Side-chain replacements in a minibinder against a Phytophthora RxLR effector

The target is an RxLR effector protein, or possibly one domain of it, from the plant pathogen Phytophthora.

Target sequence: MWAKNTHVVKSLVDTRKVAKAKKLYTQGASYHAFLKANISPEQLYRALDLERDMRNAMKFDGNWASLHNNPRFMIWRKYDTIWTGVQNKKMGVV

The 92-residue starting binder: SEERRRNRRIKRLALAVLREYKRRHPDAKDPEAMARDFVDLVDEALERGSLAGLSGELAGEPLTDEDIDFLRSMKFFFKDHPEELAEAVRRQ

Predicted structure:
């Protein structure tokens, strides 16, 4: 019971974060705006629909170069690096 | 070509992780539990910076930046697609 209810609440919050990420992306927002909205790299991954590109890369001859040249994937990569660096500072300094 | 070599390396990396998952969890049946355990396995490798403890060509080699990008992408993908993880593991 508890685990099921907690899972539902986290799913609804996650959905709102993905929608926010999509909005920020279409507005051309800076990486700082994503950090301020507390968007995780996982939420940005979903917002940019990178699941489709990843599925394609895994099925068709492992076409990783195509994924790596995808502008949306490169945005995600850069944000992931920035976000990870911010998290590491919080854990190491605080 | 350089692209073909890069793609072959990434394929070997993906297979190495899936085979290691299957070695650790040979009787796993619940896709959601499999996805959680897969995420833990990938996070272990990322934290270590290598695929230590795996057999094959990549065993013990340091992860490159491209390897890291792919593993994080693979992790997020299978976390949201546990049935596809289960199918991929079955094929190993």

The target's site was mostly helical, including Glu42, Tyr45, Arg46, Glu51, Met54, Arg55, Met58, Trp64, Trp76, Arg77 and Asp80, with a loop from Lys59 to Asn63. Every structure and effect on binding here is a computed estimate, presumably sensible but never measured. Each design was built on, and compared with, the running best, initially the starting binder. Residues belong to the binder unless marked as the target's.

Design 1. Lys79 to Ala was predicted to destabilize the complex greatly. Lys79, on helix 3, had formed a salt bridge with target Glu42, whereas alanine made no lasting contact. Losing that charge pair probably mattered in this starting interface, and the replacement was dropped.

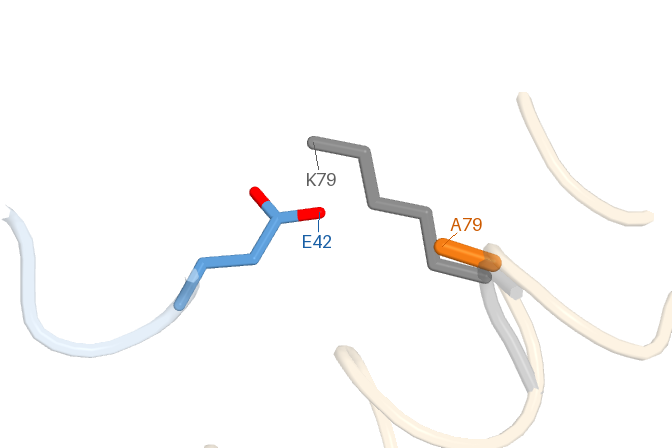
Lys79 to Ala beside target Glu42, with the old side chain gray, the new one orange and target residues blue. In every panel, a dashed line is a polar contact in that particular model; the text follows the consensus of the predictions, so the two can differ.

Design 2. Glu3 to Lys, Asn7 to Tyr and Arg72 to Phe together brought a large predicted destabilization and were discarded. On helix 1, position 3 still touched target Ala65, but Tyr7 traded asparagine's hydrogen bonds to the backbone of target Trp64 and Ala65 for one to that of target Asp61. Phe72 lay against target Arg77, giving up the salt bridge to target Asp80. Either polar loss could have contributed.

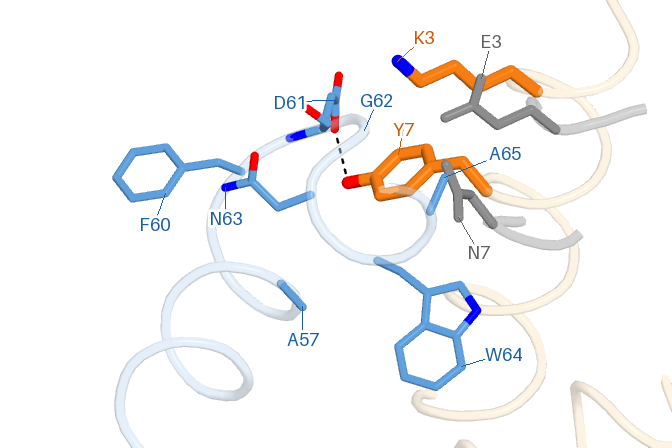
Asn7 to Tyr and Glu3 to Lys near target Asp61, Asn63, Trp64 and Ala65.

Design 3. With Phe70 to Asn and Glu84 to Arg, the complex was predicted to be far less stable, so neither was kept. The binder could not be placed reliably. Phe70 had rested on target Met54 and Trp64, greasy partners ill suited to a small amide, and Glu84 on helix 4 had paired with target Arg55, which arginine would probably repel.

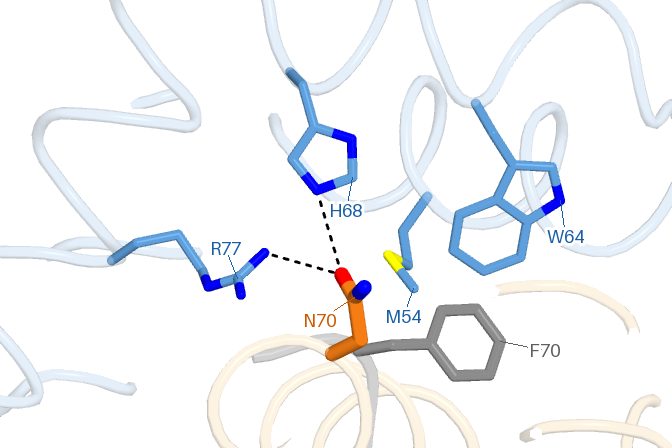
Phe70 to Asn with target Met54, Trp64, His68 and Arg77.

Design 4. Asn7 to Leu, Lys79 to Arg and Glu84 to Ile were predicted to destabilize the complex severely and were rejected. No trustworthy binding position emerged. Arginine preserved the charge at 79, but leucine could not supply Asn7's hydrogen bonds, nor isoleucine Glu84's salt bridge, making those the likelier causes.

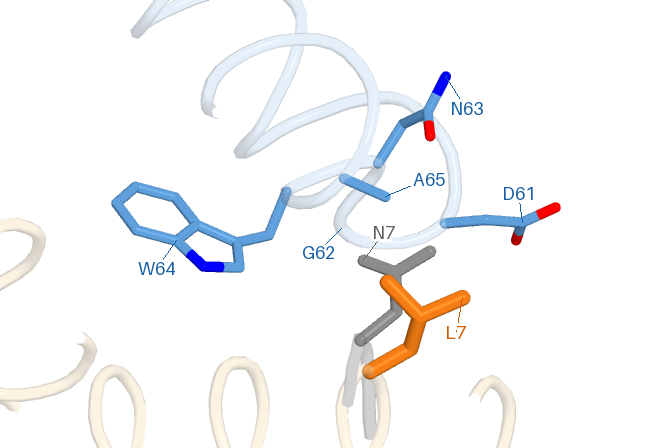
Asn7 to Leu, laid onto the earlier design's pose, beside target Asn63, Trp64 and Ala65.

Design 5. Ala45 to Ile with Ser73 to Phe was predicted to stabilize the complex, and this became the running best. Position 45, on helix 2, had no lasting target contact either way. Ser73 had hydrogen-bonded to target Tyr45; as the binder shifted, the new ring settled among target Met54, Met58, Trp64, Leu67 and Phe73. Filling this hydrophobic pocket plausibly outweighed the lost hydrogen bonding, though the replacements were never tested separately.

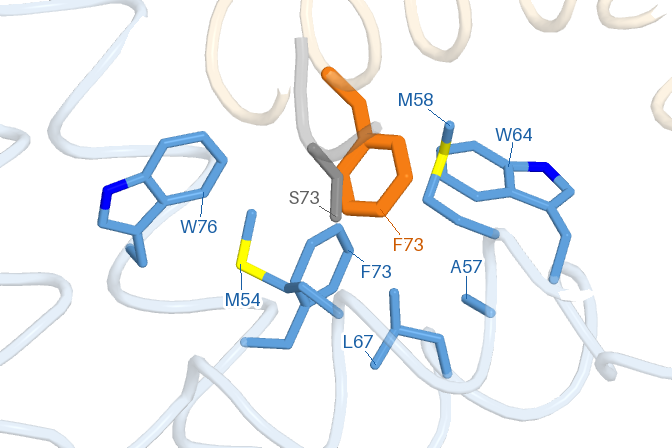
Ser73 to Phe among target Met54, Met58, Trp64, Leu67 and Phe73.

Design 6. Further stabilization was predicted for Arg4 to Glu, Asp65 to Pro and Glu66 to Asp, and all were carried forward. Positions 4 and 65 did not engage the target, and Asp66 retained glutamate's hydrogen bond to target Trp64. Elsewhere, Arg6 gained a hydrogen bond to target His68 and Asp69 met target Trp64, while some contacts with target Phe60 and Met58 disappeared. The contacts offered no clear explanation.

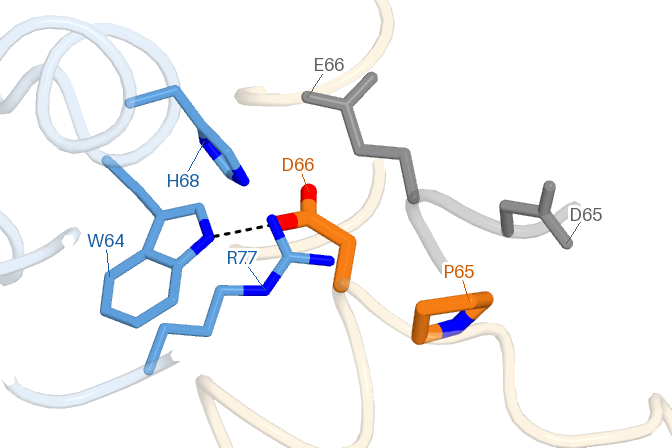
Glu66 to Asp and Asp65 to Pro near target Trp64, His68 and Arg77.

Design 7. Asp66 to His, Phe70 to Tyr and Asp80 to Glu were predicted to destabilize the complex and were set aside. His66 lost the hydrogen bond to target Trp64, and Tyr70 stayed on that tryptophan but exchanged target Met54 for Met58. Glu80 kept the salt bridge to target Arg46, although Arg72 lost its own to target Asp80. The broken polar links may have been the cost.

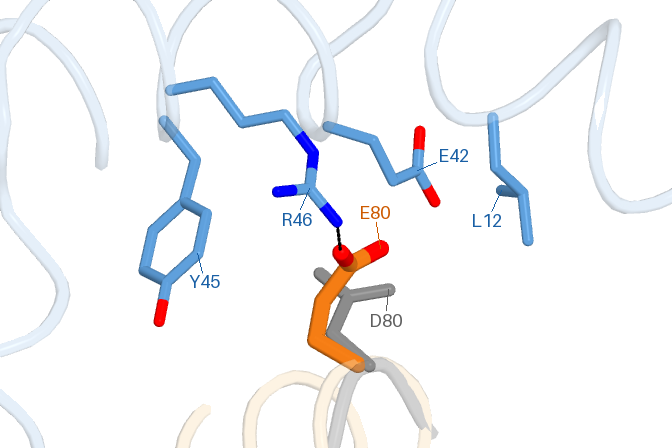
Asp80 to Glu near target Glu42, Tyr45 and Arg46, with the old binder laid onto the new pose.

Design 8. Combining Phe73 to Lys with Phe78 to Ile was predicted to destabilize the complex sharply, leaving the running best unchanged. Lys73 reached target Asp80 for a salt bridge but abandoned the ring's contacts with target Tyr45, Leu50 and Met54. Ile78 lost touch with target Met58. The new charge pair apparently could not repay the lost hydrophobic burial.

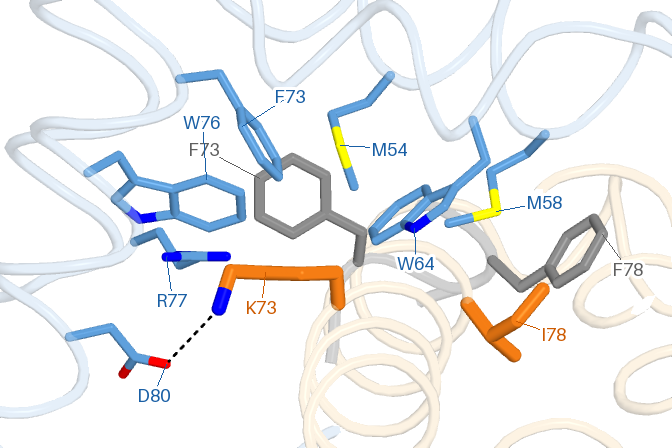
Phe73 to Lys and Phe78 to Ile with target Met54, Met58, Trp64, Trp76 and Asp80.

Design 9. Phe76 to His and Glu84 to Arg made the predicted complex much less stable and were not retained. His76 stayed against target Tyr45 and Trp76 and added hydrogen bonds to target Glu42 and Asp80. Arg84, however, put a positive charge beside target Arg55 where a salt bridge had been. Repulsion was a plausible cause, although the more polar ring may also have hurt.

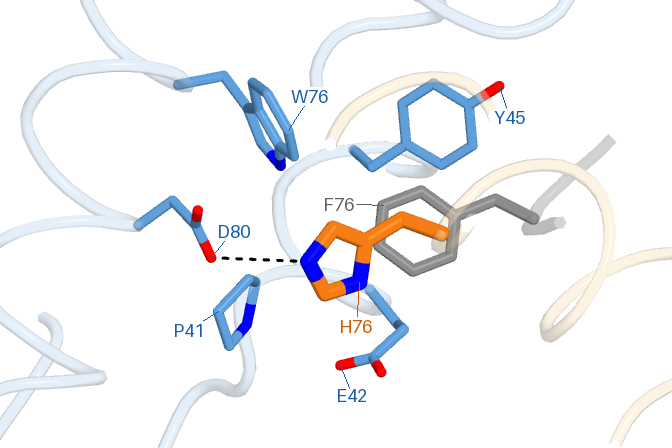
Phe76 to His among target Pro41, Glu42, Tyr45, Trp76 and Asp80.

Design 10. Ile10 to Met left predicted stability about the same and was not adopted. Both side chains leaned from helix 1 onto target Trp64, suggesting that this contact was not fussy about hydrophobic shape.

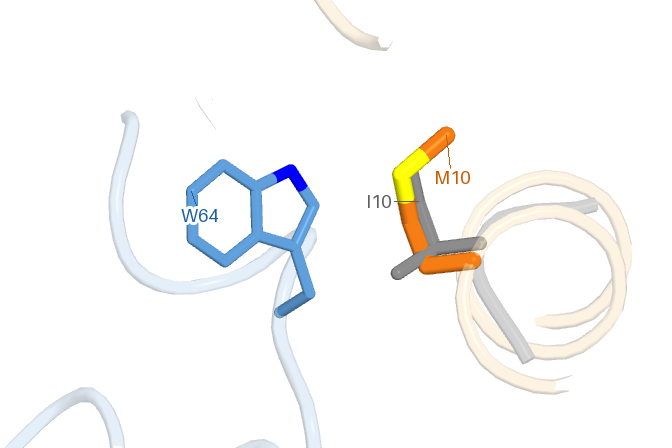
Ile10 to Met against target Trp64.

Design 11. For Phe73 to His, Phe76 to Gln and Phe77 to Gln, the prediction was a large destabilization, and they were dropped. The binder had no dependable placement. These helix 3 rings had covered target Tyr45, Met54, Met58, Trp64 and Trp76, and making them all polar probably removed too much hydrophobic surface.

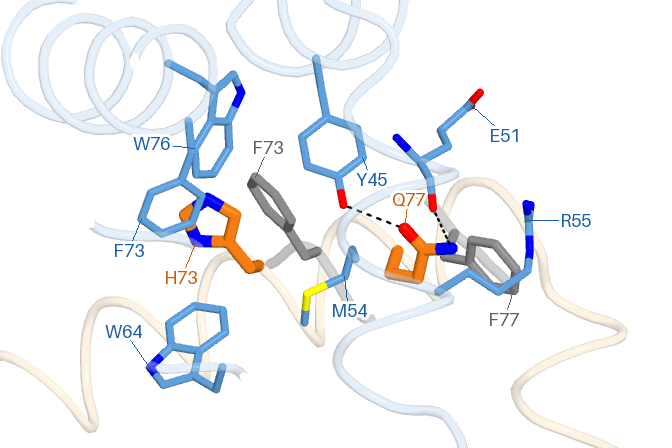
Phe73 to His and Phe77 to Gln near target Tyr45, Met54, Arg55 and Trp64.

Design 12. Asn7 to Trp, Phe76 to Met and Phe77 to Asn were also predicted to destabilize the complex heavily and were discarded. With the binding position uncertain, only the old contacts offered clues. Tryptophan may have been too bulky for Asn7's place by target Asn63, while rings were removed from target Tyr45 and Met54.

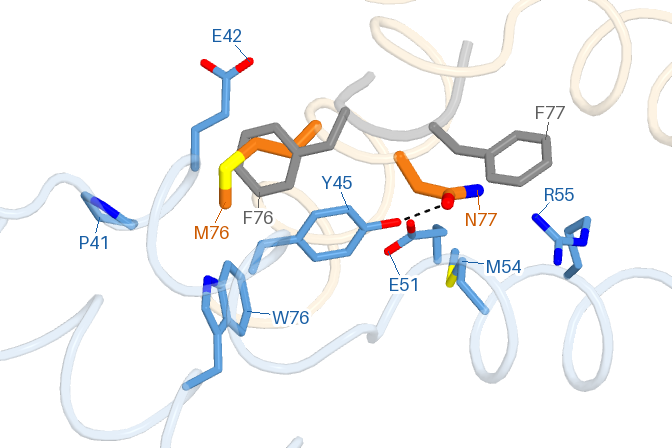
Phe76 to Met and Phe77 to Asn near target Tyr45, Met54, Arg55 and Trp76.

Design 13. Predicted destabilization followed Glu3 to Met, Asn7 to Lys and Arg72 to Ala, so the running best stood. The binder shifted, Met3 left target Asn63 and Ala65, and Lys7 touched target Asp61 without asparagine's hydrogen bonds. Ala72 could not bridge to target Asp80. As in design 2, polar anchors on both helices were lost together, obscuring which mattered more.

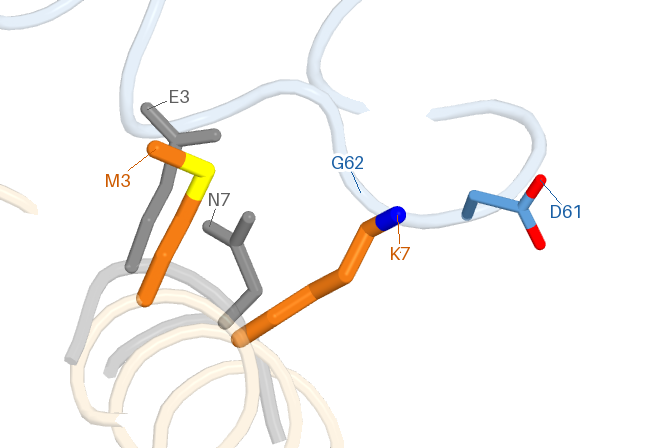
Asn7 to Lys and Glu3 to Met near target Asp61 and Gly62, with the old binder laid onto the new pose.

Design 14. Asn7 to Asp, Lys11 to Arg and Glu84 to Asp were predicted to destabilize the complex strongly and were rejected. Asp7 kept a hydrogen bond to the backbone of target Ala65 but lost those to target Asn63 and Trp64, perhaps because a carboxylate lacks the amide's donor group. Arg11 paired with target Asp61, where lysine had only grazed the loop, and Asp84 still bridged to target Arg55. Position 7 was thus the leading suspect.

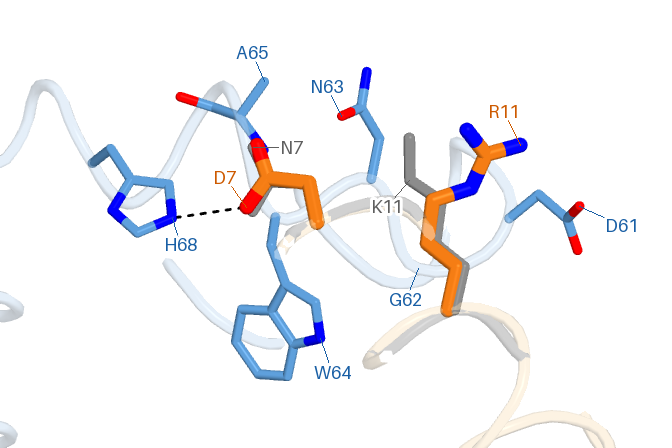
Asn7 to Asp and Lys11 to Arg by target Asp61, Asn63, Trp64 and Ala65, with the old binder laid onto the new pose.

Design 15. Lys79 to His plus His81 to Met gave a far less stable predicted complex, and neither was kept. Histidine, usually uncharged, only brushed target Glu42 in place of the salt bridge. Met81, in a binder loop, made fuller contact with target Glu51 and Arg55 than histidine had, while Phe77 lost target Glu51. Possibly nothing in this charged region made up for the lost bridge.

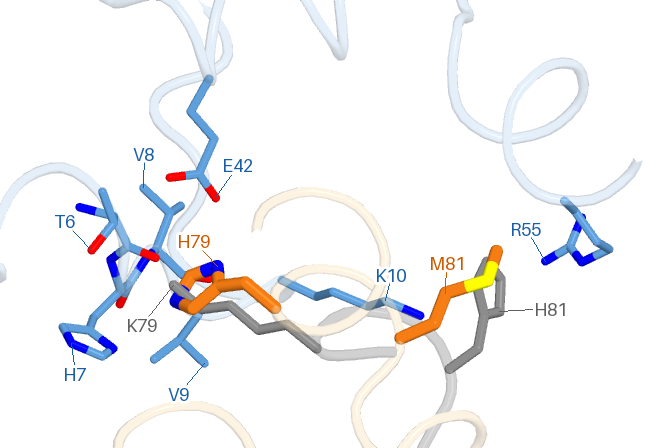
Lys79 to His and His81 to Met with target Glu42 and Arg55.

Design 16. Arg72 to Lys alone was predicted to stabilize the complex and became the running best. Lysine preserved the salt bridge to target Asp80 and also nestled against that residue and target Trp76. Asp69 gained contact with the same tryptophan, and Phe76 with target Pro41. The slimmer cation seemingly allowed a closer fit.

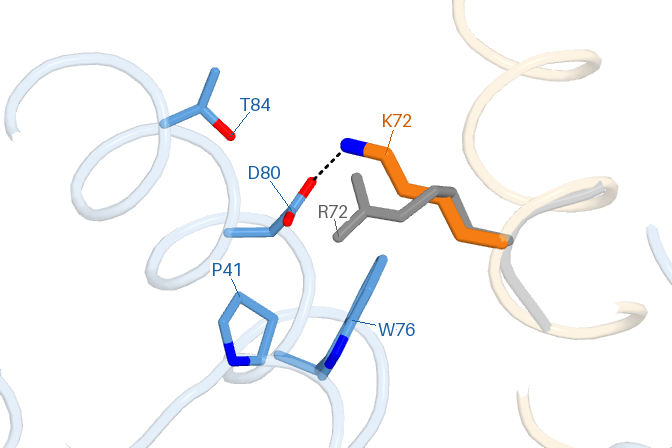
Arg72 to Lys with target Pro41, Trp76, Asp80 and Thr84.

Design 17. Ile10 to Val, Phe77 to His and Lys79 to Ala had little net effect on predicted stability and were not carried forward. Val10 still touched target Trp64. His77 lost target Met54 but stayed on target Arg55 and Met58 and hydrogen-bonded to target Glu51. Ala79 gave up the bridge to target Glu42, so costly in design 1, but also removed a like charge near target Arg46. That relief, and new hydrogen bonds including the Phe76 backbone to target Arg46 and His81 to target Arg55, may have compensated.

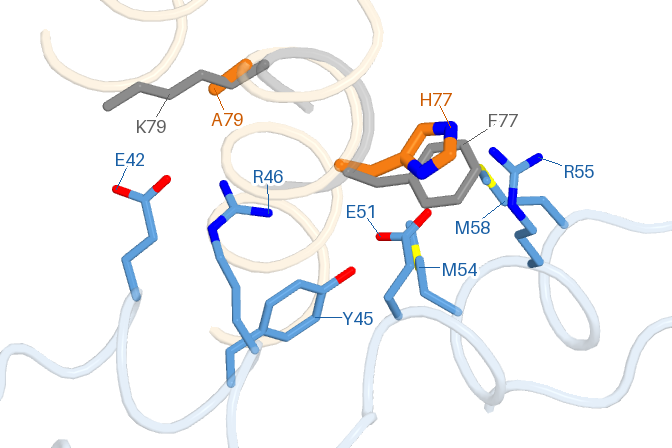
Phe77 to His and Lys79 to Ala near target Glu42, Arg46, Glu51, Arg55 and Met58.

Design 18. With Lys11 to Arg, the complex was predicted to be about equally stable, and lysine stayed. The side chain's hydrogen bond simply moved from the backbone of target Phe60 to that of target Gly62. This suggested that the same replacement was not the main problem in design 14.

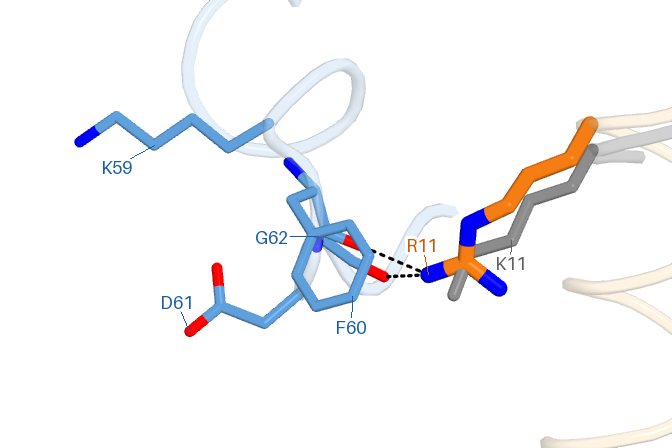
Lys11 to Arg beside target Lys59, Phe60, Asp61 and Gly62.

The best overall was design 16, which carried Arg4 to Glu, Ala45 to Ile, Asp65 to Pro, Glu66 to Asp, Arg72 to Lys and Ser73 to Phe. Its complex was predicted to be far more stable than the starting one, with a confidently modelled interface.

Final sequence: SEEERRNRRIKRLALAVLREYKRRHPDAKDPEAMARDFVDLVDEILERGSLAGLSGELAGEPLTPDDIDFLKFMKFFFKDHPEELAEAVRRQ

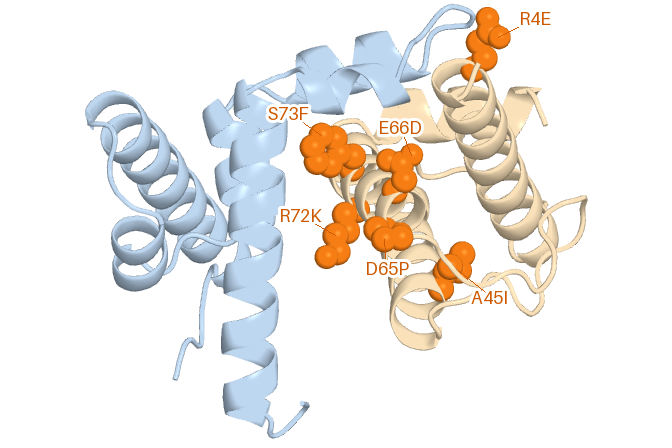
The whole final complex, with the target pale blue, the binder pale orange and side chains that differ from the start as orange spheres.

The predictions favored a hydrophobic face on binder helix 3, with phenylalanines at 70, 73 and 76 covering target Tyr45, Met54, Trp64 and Trp76. Position 77 accepted phenylalanine or, alongside other replacements, histidine. Around this face they favored complementary charges: Lys72 for target Asp80, Asp69 for target Arg77, Asp80 for target Arg46 and Glu84 for target Arg55. Lys79 for target Glu42 was the safer choice, though dispensable in one combination. At target Trp64 and its neighboring loop, they favored Asn7 and Asp66 for hydrogen bonding, a hydrophobic residue at 10, and lysine or arginine at 11.

The things to avoid, inferred mostly from combined replacements, were changing Asn7, putting polar or charged side chains at 70, 73 or 76, removing the positive charge at 72, and facing target Arg55 with another cation.